# Reading an antibody interface on ribonuclease P protein component 1

Target, ribonuclease P protein component 1 from Nitrosopumilus maritimus: MITADNITSHEFIGLNTEIVQSTNPQVIGLNGRIENETKSMFTINTENGMKSIAKSTSNWKFSIDSNDVIVEGSRIAKRPFDRIGGKA

Starting antibody Fv: VH: EVQLVESGGGLVQPGRSLRLSCTASGFTFRHSAMDWVRQAPGKGLEWVAEIAVLGSFTHTEYAESVKGRFTISRDDSKSIVYLQMNSLRTEDTALYYCTRAHGLPGGIILNLYLEVWGKGTTVTVSS VL: DIQMTQSPSSVSASVGDRVTITCRASQSVYNKLNWYQQKPGKAPKLLIYKASNLESGVPSRFSGSGSGTDFTLTISSLQPEDFASYFCQQSRNYPKTFGGGTKVEME

The site centres on the target strand from Asn67 to Glu72. The antibody's CDR-H3 loop pairs with it through backbone hydrogen bonds. CDR-H2 covers one end and reaches target Val20 and Gln21, while the light chain meets the Asp65–Ser66 loop at the other end.

Antibody residues carry HC or LC, for heavy or light chain, and are numbered sequentially along each chain; all other residues are the target's. Every structure and binding effect here is computed rather than measured. Each candidate is built on, and compared with, the best design so far, called the template.

## The target strand and the Ser66 loop

The first candidate carries LC N93Y, at a CDR-L3 asparagine with no stable target contact. The predicted effect is positive, and this becomes the template. The tyrosine makes no lasting contact either, and HC Ile109 loses its packing against Val69, so the contacts leave the gain unexplained.

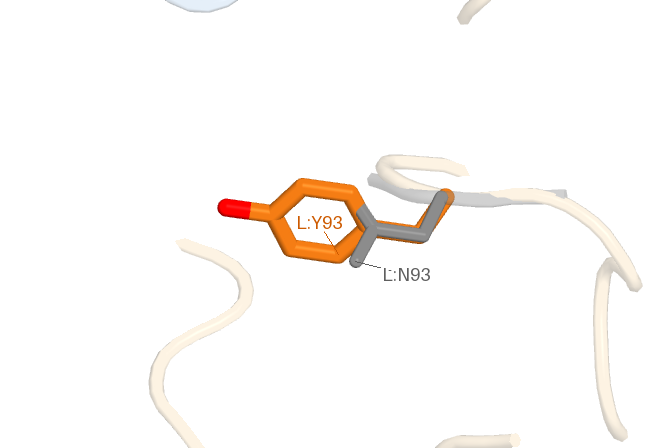
LC N93Y is shown with the old binder laid onto the new pose, old side chain gray and new orange; target residues, blue in close-ups, are too distant to appear. Each close-up shows one of several predicted models, with close polar atoms joined by dashes; some don't hold up in repeat predictions, and the text doesn't count them.

HC G106E + LC R92K changes a glycine that grazes Ile70, Val71, Glu72 and Arg75, and an arginine resting against Ser66. This is a far poorer predicted binder. No reliable pose emerges, so neither new side chain can be assigned contacts or blame.

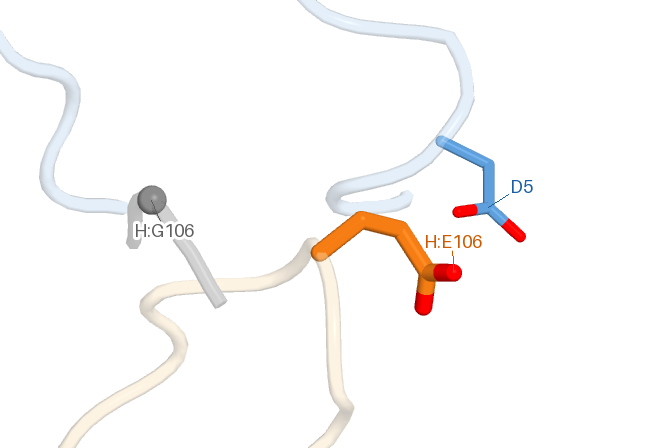
HC G106E appears with target Asp5, the old binder overlaid on the new pose.

Next comes HC L110F + LC K32F. The leucine packs against Asp68 and pairs with its backbone; the lysine touches Ser66 and hydrogen-bonds to Asn67 and the Asp65 backbone. The pair is expected to hurt greatly. The complex cannot be placed with confidence, but phenylalanine's inability to replace lysine's hydrogen bonds is one plausible cause.

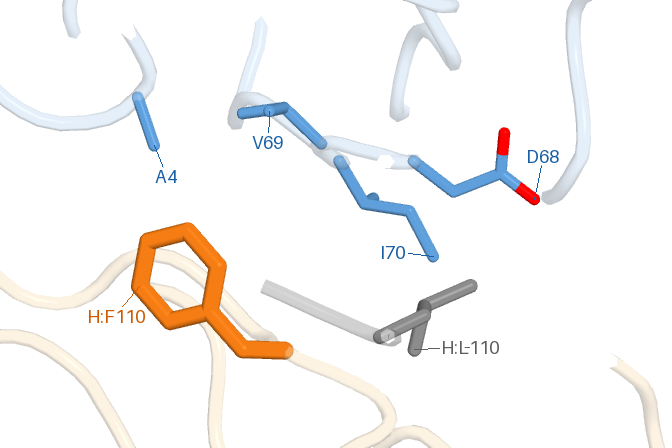
HC L110F is shown with target Ala4, Asp68, Val69 and Ile70.

In HC L104V + HC N111Y, the old leucine only brushes Ala4, whereas the asparagine lies against Asn67 and hydrogen-bonds to the Asp68 backbone. The predicted effect is negative. Without a trustworthy pose, it is only a guess that tyrosine fits poorly in place of the small amide.

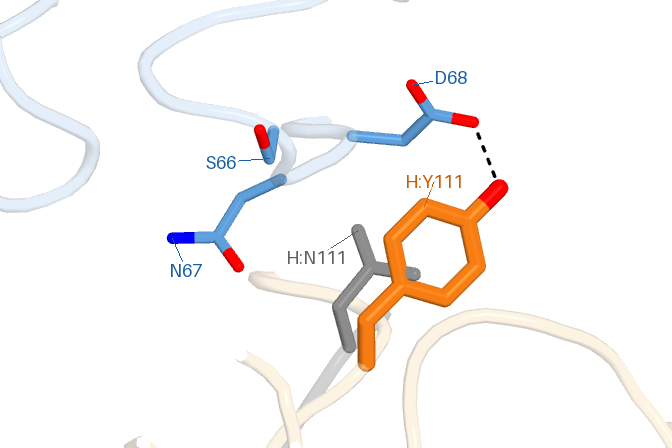
HC N111Y is drawn with target Ser66, Asn67 and Asp68.

## The heavy-chain loops, from Arg75 to the target's N terminus

HC L54N + HC G106W replaces a CDR-H2 leucine lying across Ile70, Val71 and Glu72, along with the glycine skimming that stretch. The candidate is probably a poorer predicted binder. The tryptophan reaches Thr8, Arg75 and Gly85, but the asparagine keeps only Glu72. The new packing may not repay the loss of hydrophobic cover on the strand.

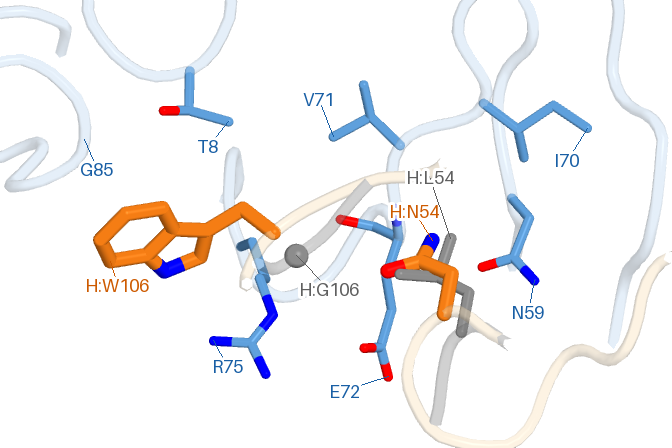
HC L54N + HC G106W appears among target Thr8, Asn59, Ile70, Val71, Glu72, Arg75 and Gly85.

HC P105D + LC V29I alters a proline in faint contact with Arg75 and a valine with no regular target partner. It is predicted to be neutral, and the template stays. The aspartate forms a salt bridge and a backbone hydrogen bond with Arg75, while HC Leu54 loses Val71. Charged groups must shed water to pair, which may cancel the benefit.

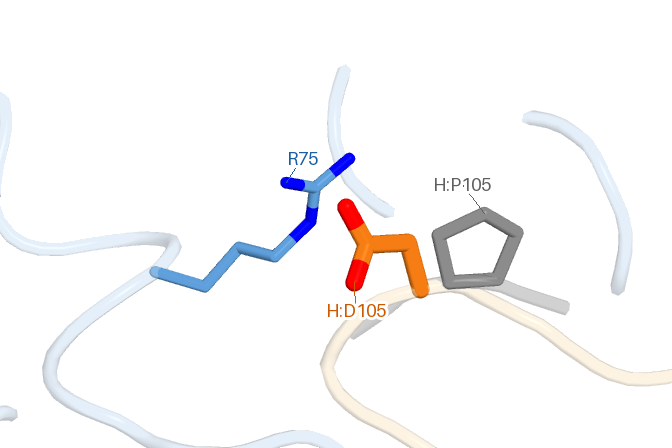
HC P105D is shown with target Arg75.

HC S56D puts an acid in place of a CDR-H2 serine that has no persistent contact in this template. Predicted binding is essentially unchanged, and the edit is not kept. The new hydrogen bond to Gln21 comes from the residue's backbone, so the added charge may have little to do.

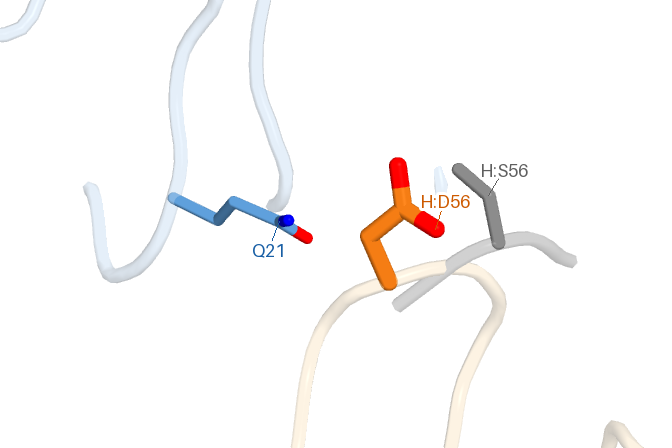
HC S56D is drawn with target Gln21.

HC V53T + HC N111L changes a valine with no steady partner and the asparagine that engages Asn67 and Asp68. The predicted effect is probably negative. Neither new residue holds onto the target, and LC Arg92 stops packing against Ser66. Together with the earlier tyrosine, this suggests that the asparagine's amide is useful, though both substitutions have companion edits.

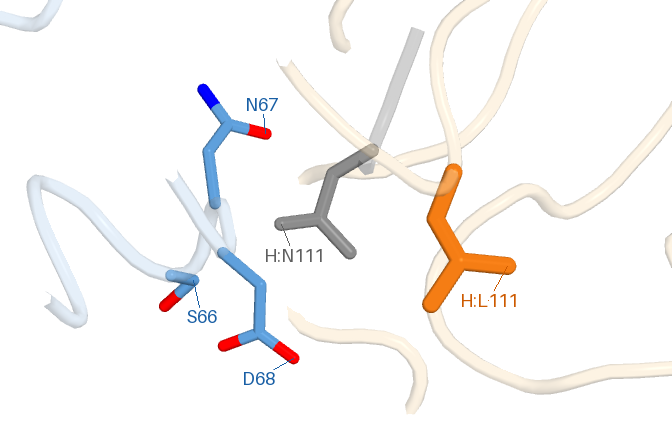
HC N111L appears with target Ser66, Asn67 and Asp68.

HC I108F + LC R92Y places rings where isoleucine pairs with the Ile70 backbone and arginine leans on Ser66. The combination is predicted to be deleterious. Yet both contacts survive, and the phenylalanine adds packing against Ile70. The contacts do not explain the loss, a reminder that touching more of the target need not improve a design.

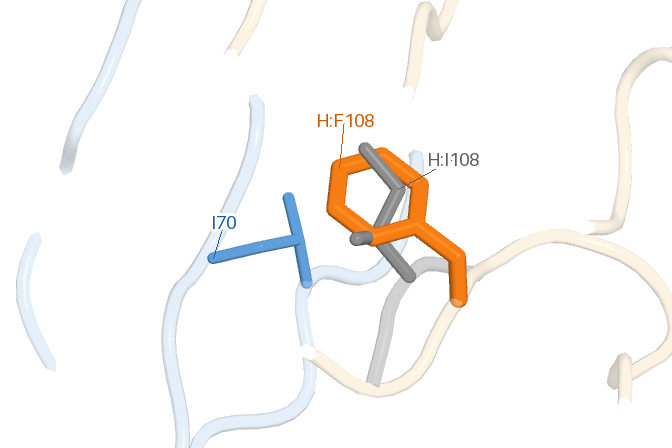
HC I108F is shown with target Ile70.

HC L104F + HC G107I enlarges two lightly engaged CDR-H3 residues, the leucine near Ala4 and a glycine near Ile70 and Val71. The result is a far better predicted binder and becomes the template. The pose shifts: HC Phe104 meets Met1, HC Ile107 packs against Thr3 and Ala4, and HC Ile109 gives up Ala4. Added hydrophobic burial could contribute, as could a stiffer loop once glycine is gone, but the two edits share the credit.

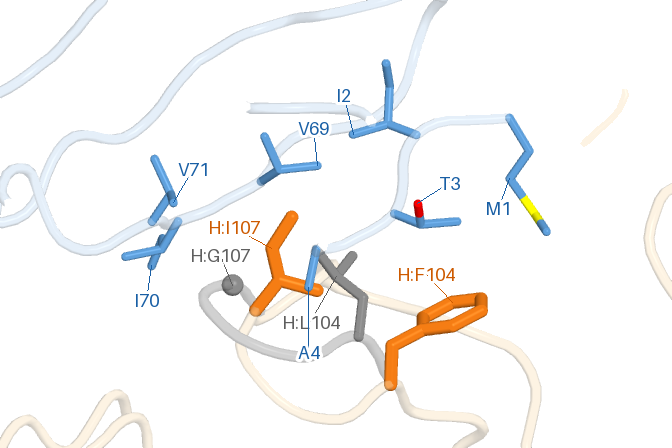
HC L104F + HC G107I appears with target Met1, Ile2, Thr3, Ala4, Val69, Ile70 and Val71.

HC H102P replaces a CDR-H3 histidine that has no settled contact. It is expected neither to help nor to hurt, and is not carried forward. The proline also finds no partner. HC Ile107 gains Val69, while HC Phe104 loses Met1 and LC Lys32 loses its bond to Asn67, suggesting that neither lost contact is essential.

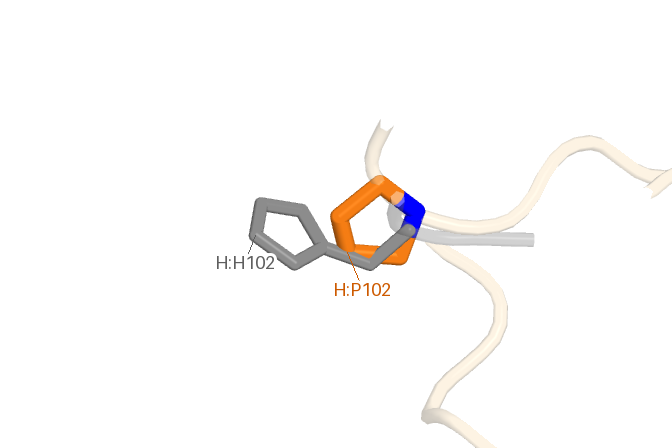
HC H102P is shown with no target residue near enough to draw.

## The light chain alongside CDR-H3

LC Y30E + LC R92K changes two residues packed against Ser66. In this template the arginine also hydrogen-bonds to the Ser66 backbone and forms a salt bridge with Asp68. The edits are expected to hurt. The glutamate hydrogen-bonds to Ser66, but the lysine scarcely reaches it, and HC Phe104 and HC Ile107 leave the target's N terminus. New contacts, including a salt bridge from HC Arg30 to Glu72, apparently fail to compensate.

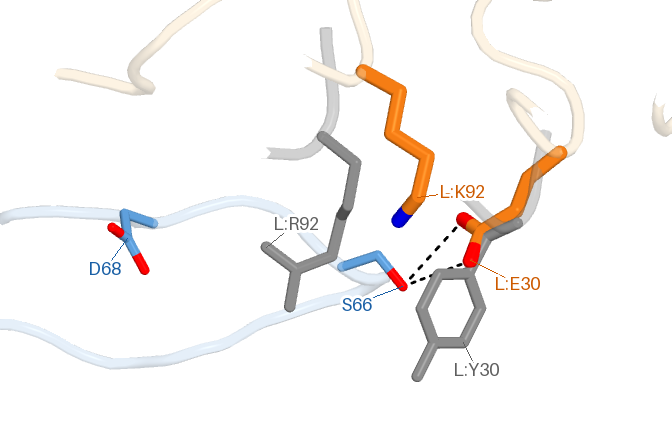
LC Y30E + LC R92K is drawn with target Ser66 and Asp68.

HC I107G + LC R92K removes the side chain lying on Thr3 and Ala4 and again swaps the arginine at Ser66 and Asp68. The predicted effect is negative. This time the lysine preserves both polar interactions, while the glycine makes only glancing contacts and HC Phe104 loses Met1. That points toward a contribution from HC Ile107, although lysine at LC 92 appears only in poorer candidates and may carry its own cost.

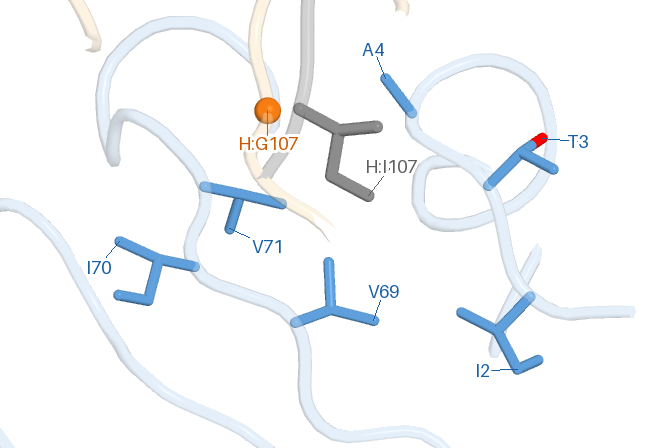
HC I107G is shown with target Ile2, Thr3, Ala4, Val69, Ile70 and Val71.

In HC I108Y + LC K32Y, the old isoleucine both packs and pairs backbones with Ile70, and the lysine touches Ser66 and bonds to Asn67. The candidate is predicted to be strongly deleterious. It yields no dependable pose. Both candidates with a ring at LC 32 share this fate, hinting that the polar loop disfavors aromatics there, though each also alters CDR-H3.

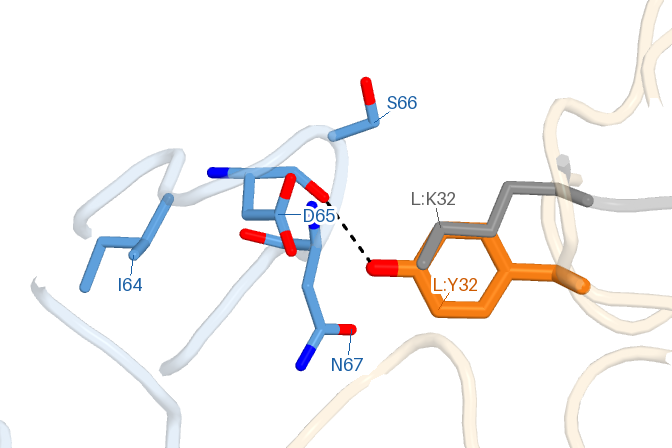
LC K32Y appears with target Ile64, Asp65, Ser66 and Asn67.

## Arg75 and the target's C terminus

HC A101S + HC P105E changes an alanine without a steady contact and the proline, which now just brushes Ala4. The pair is predicted to be slightly beneficial and becomes the template. The serine has no stable partner, but the glutamate packs against helical Arg75 and forms a salt bridge with it.

The pose shifts again. HC Gly106 pairs with the Glu72 backbone, HC Ser56 bonds to Gln21 and HC His102 meets Lys87, while HC Phe104 and HC Ile107 release the N terminus. Aspartate also bridges to Arg75, on an earlier template and without benefit, so charge alone seems insufficient. Glutamate's longer reach or the accompanying serine may matter.

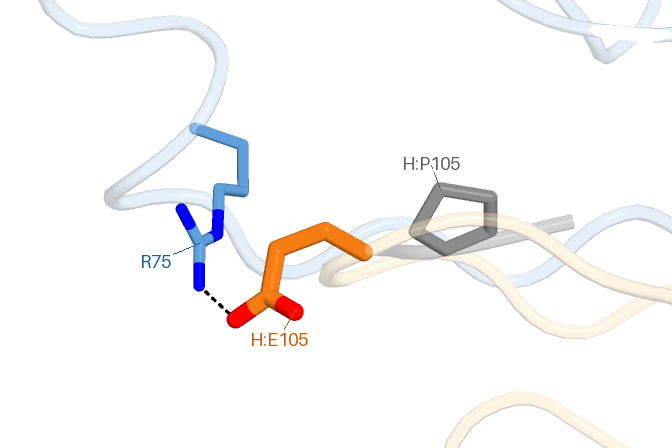
HC P105E is shown with target Arg75, the old binder superimposed on the new pose.

LC Y49Q edits a framework tyrosine that rests against Lys87. The predicted effect is negligible, and the template is retained. The glutamine makes no lasting contact, HC His102 also leaves Lys87, and HC Glu105 trades its salt bridge for a backbone hydrogen bond to Arg75. These contacts therefore seem individually modest or replaceable.

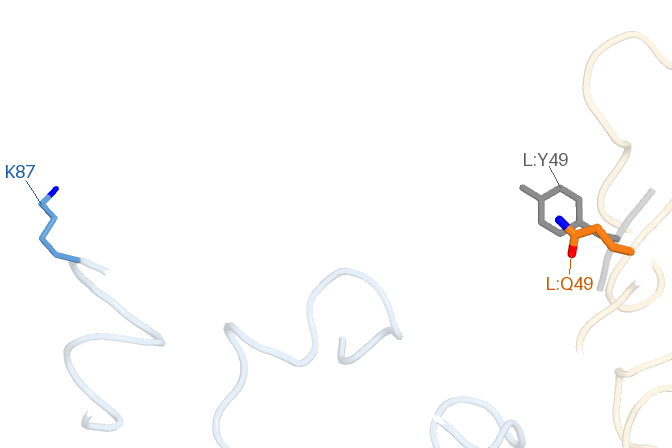
LC Y49Q is drawn with target Lys87.

## The two ends of the strand

HC L54F enlarges the leucine that covers Ile70, Val71 and Glu72 and whose backbone now bonds to Asn59. This makes a poorer predicted binder. The phenylalanine touches all of them but lacks the hydrogen bond, and HC Ile107 and HC Ile108 lose their packing against Val71 and Ile70. The ring may crowd CDR-H3 away from its preferred fit.

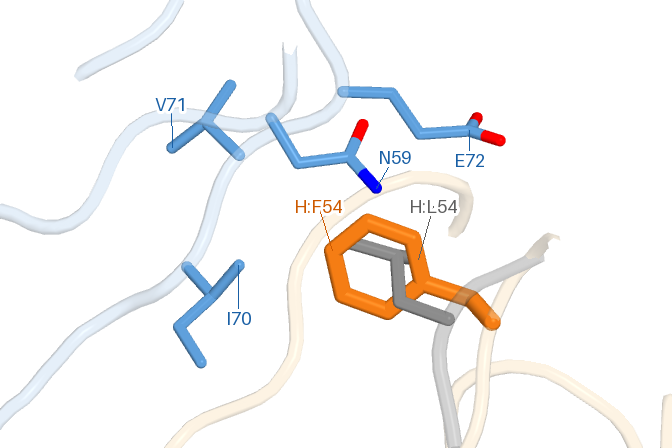
HC L54F appears with target Asn59, Ile70, Val71 and Glu72.

LC K32R keeps the charge of a lysine that forms a salt bridge with Asp65, touches Ser66, and hydrogen-bonds to Asn67 and the Asp65 backbone. The edit is expected to hurt. Arginine retains those interactions, but HC Glu105 loses its packing and salt bridge with Arg75, gaining a backbone bond instead, and HC His102 leaves Lys87. Similar losses are tolerated with LC Y49Q, so they explain little; the bulkier charged group may simply fit less well.

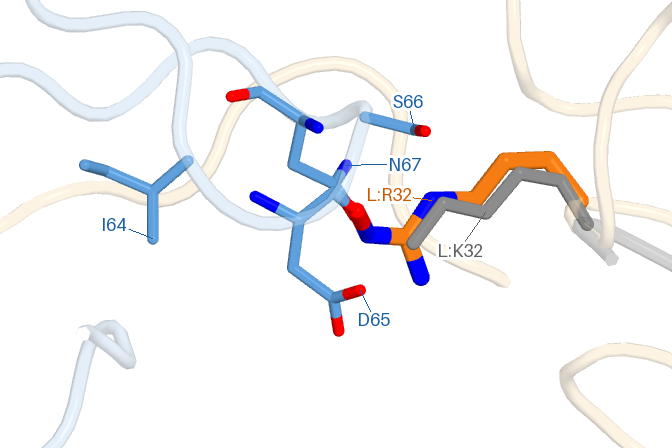
LC K32R is shown with target Ile64, Asp65, Ser66 and Asn67.

## The whole interface

The best design carries LC N93Y + HC A101S + HC L104F + HC P105E + HC G107I. It is a far better predicted binder than the start, and its interface is modelled with moderate confidence.

Its sequence: VH: EVQLVESGGGLVQPGRSLRLSCTASGFTFRHSAMDWVRQAPGKGLEWVAEIAVLGSFTHTEYAESVKGRFTISRDDSKSIVYLQMNSLRTEDTALYYCTRSHGFEGIIILNLYLEVWGKGTTVTVSS VL: DIQMTQSPSSVSASVGDRVTITCRASQSVYNKLNWYQQKPGKAPKLLIYKASNLESGVPSRFSGSGSGTDFTLTISSLQPEDFASYFCQQSRYYPKTFGGGTKVEME

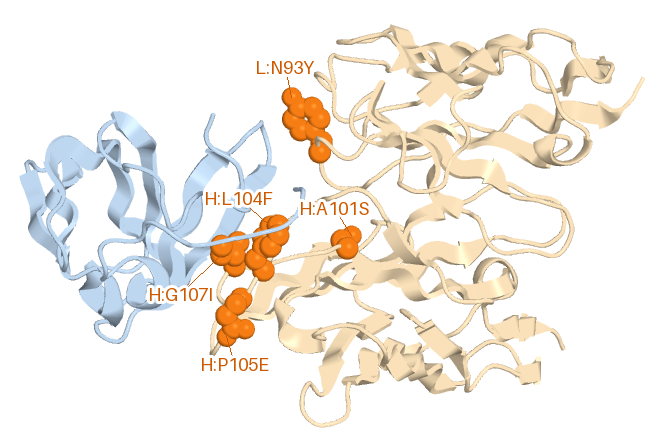
The final complex shows the target in pale blue and the binder in pale orange, with side chains that differ from the start as orange spheres.

The predictions favor a binder built around the target strand, with the backbones of HC Gly106, HC Ile108 and HC Leu110 pairing with Glu72, Ile70 and Asp68. Aliphatic side chains at HC 54 and HC 107 through 110 cover that strand, helped by HC Phe57. The largest predicted gain comes from HC Phe104 and HC Ile107 together, although their N-terminal contacts do not persist and the isoleucine ends up against Val71.

Around this core, the predictions favor lysine at LC 32 for the Asp65 loop and, less certainly, arginine at LC 92 and asparagine at HC 111. Tyrosine at LC 93 is favored for no visible reason. Acids face the target's basic residues, HC Glu105 at Arg75 and both HC Glu115 and LC Glu55 at Lys87, but an added salt bridge does not guarantee a predicted gain.

The clearest edits to avoid are phenylalanine at HC 54 and arginine at LC 32, each tested alone. Paired edits also argue against rings at LC 32, HC 108 and HC 110, a polar side chain at HC 54, and replacing HC Gly106. The predictions favor preserving the close fit along the strand over adding contacts at its expense.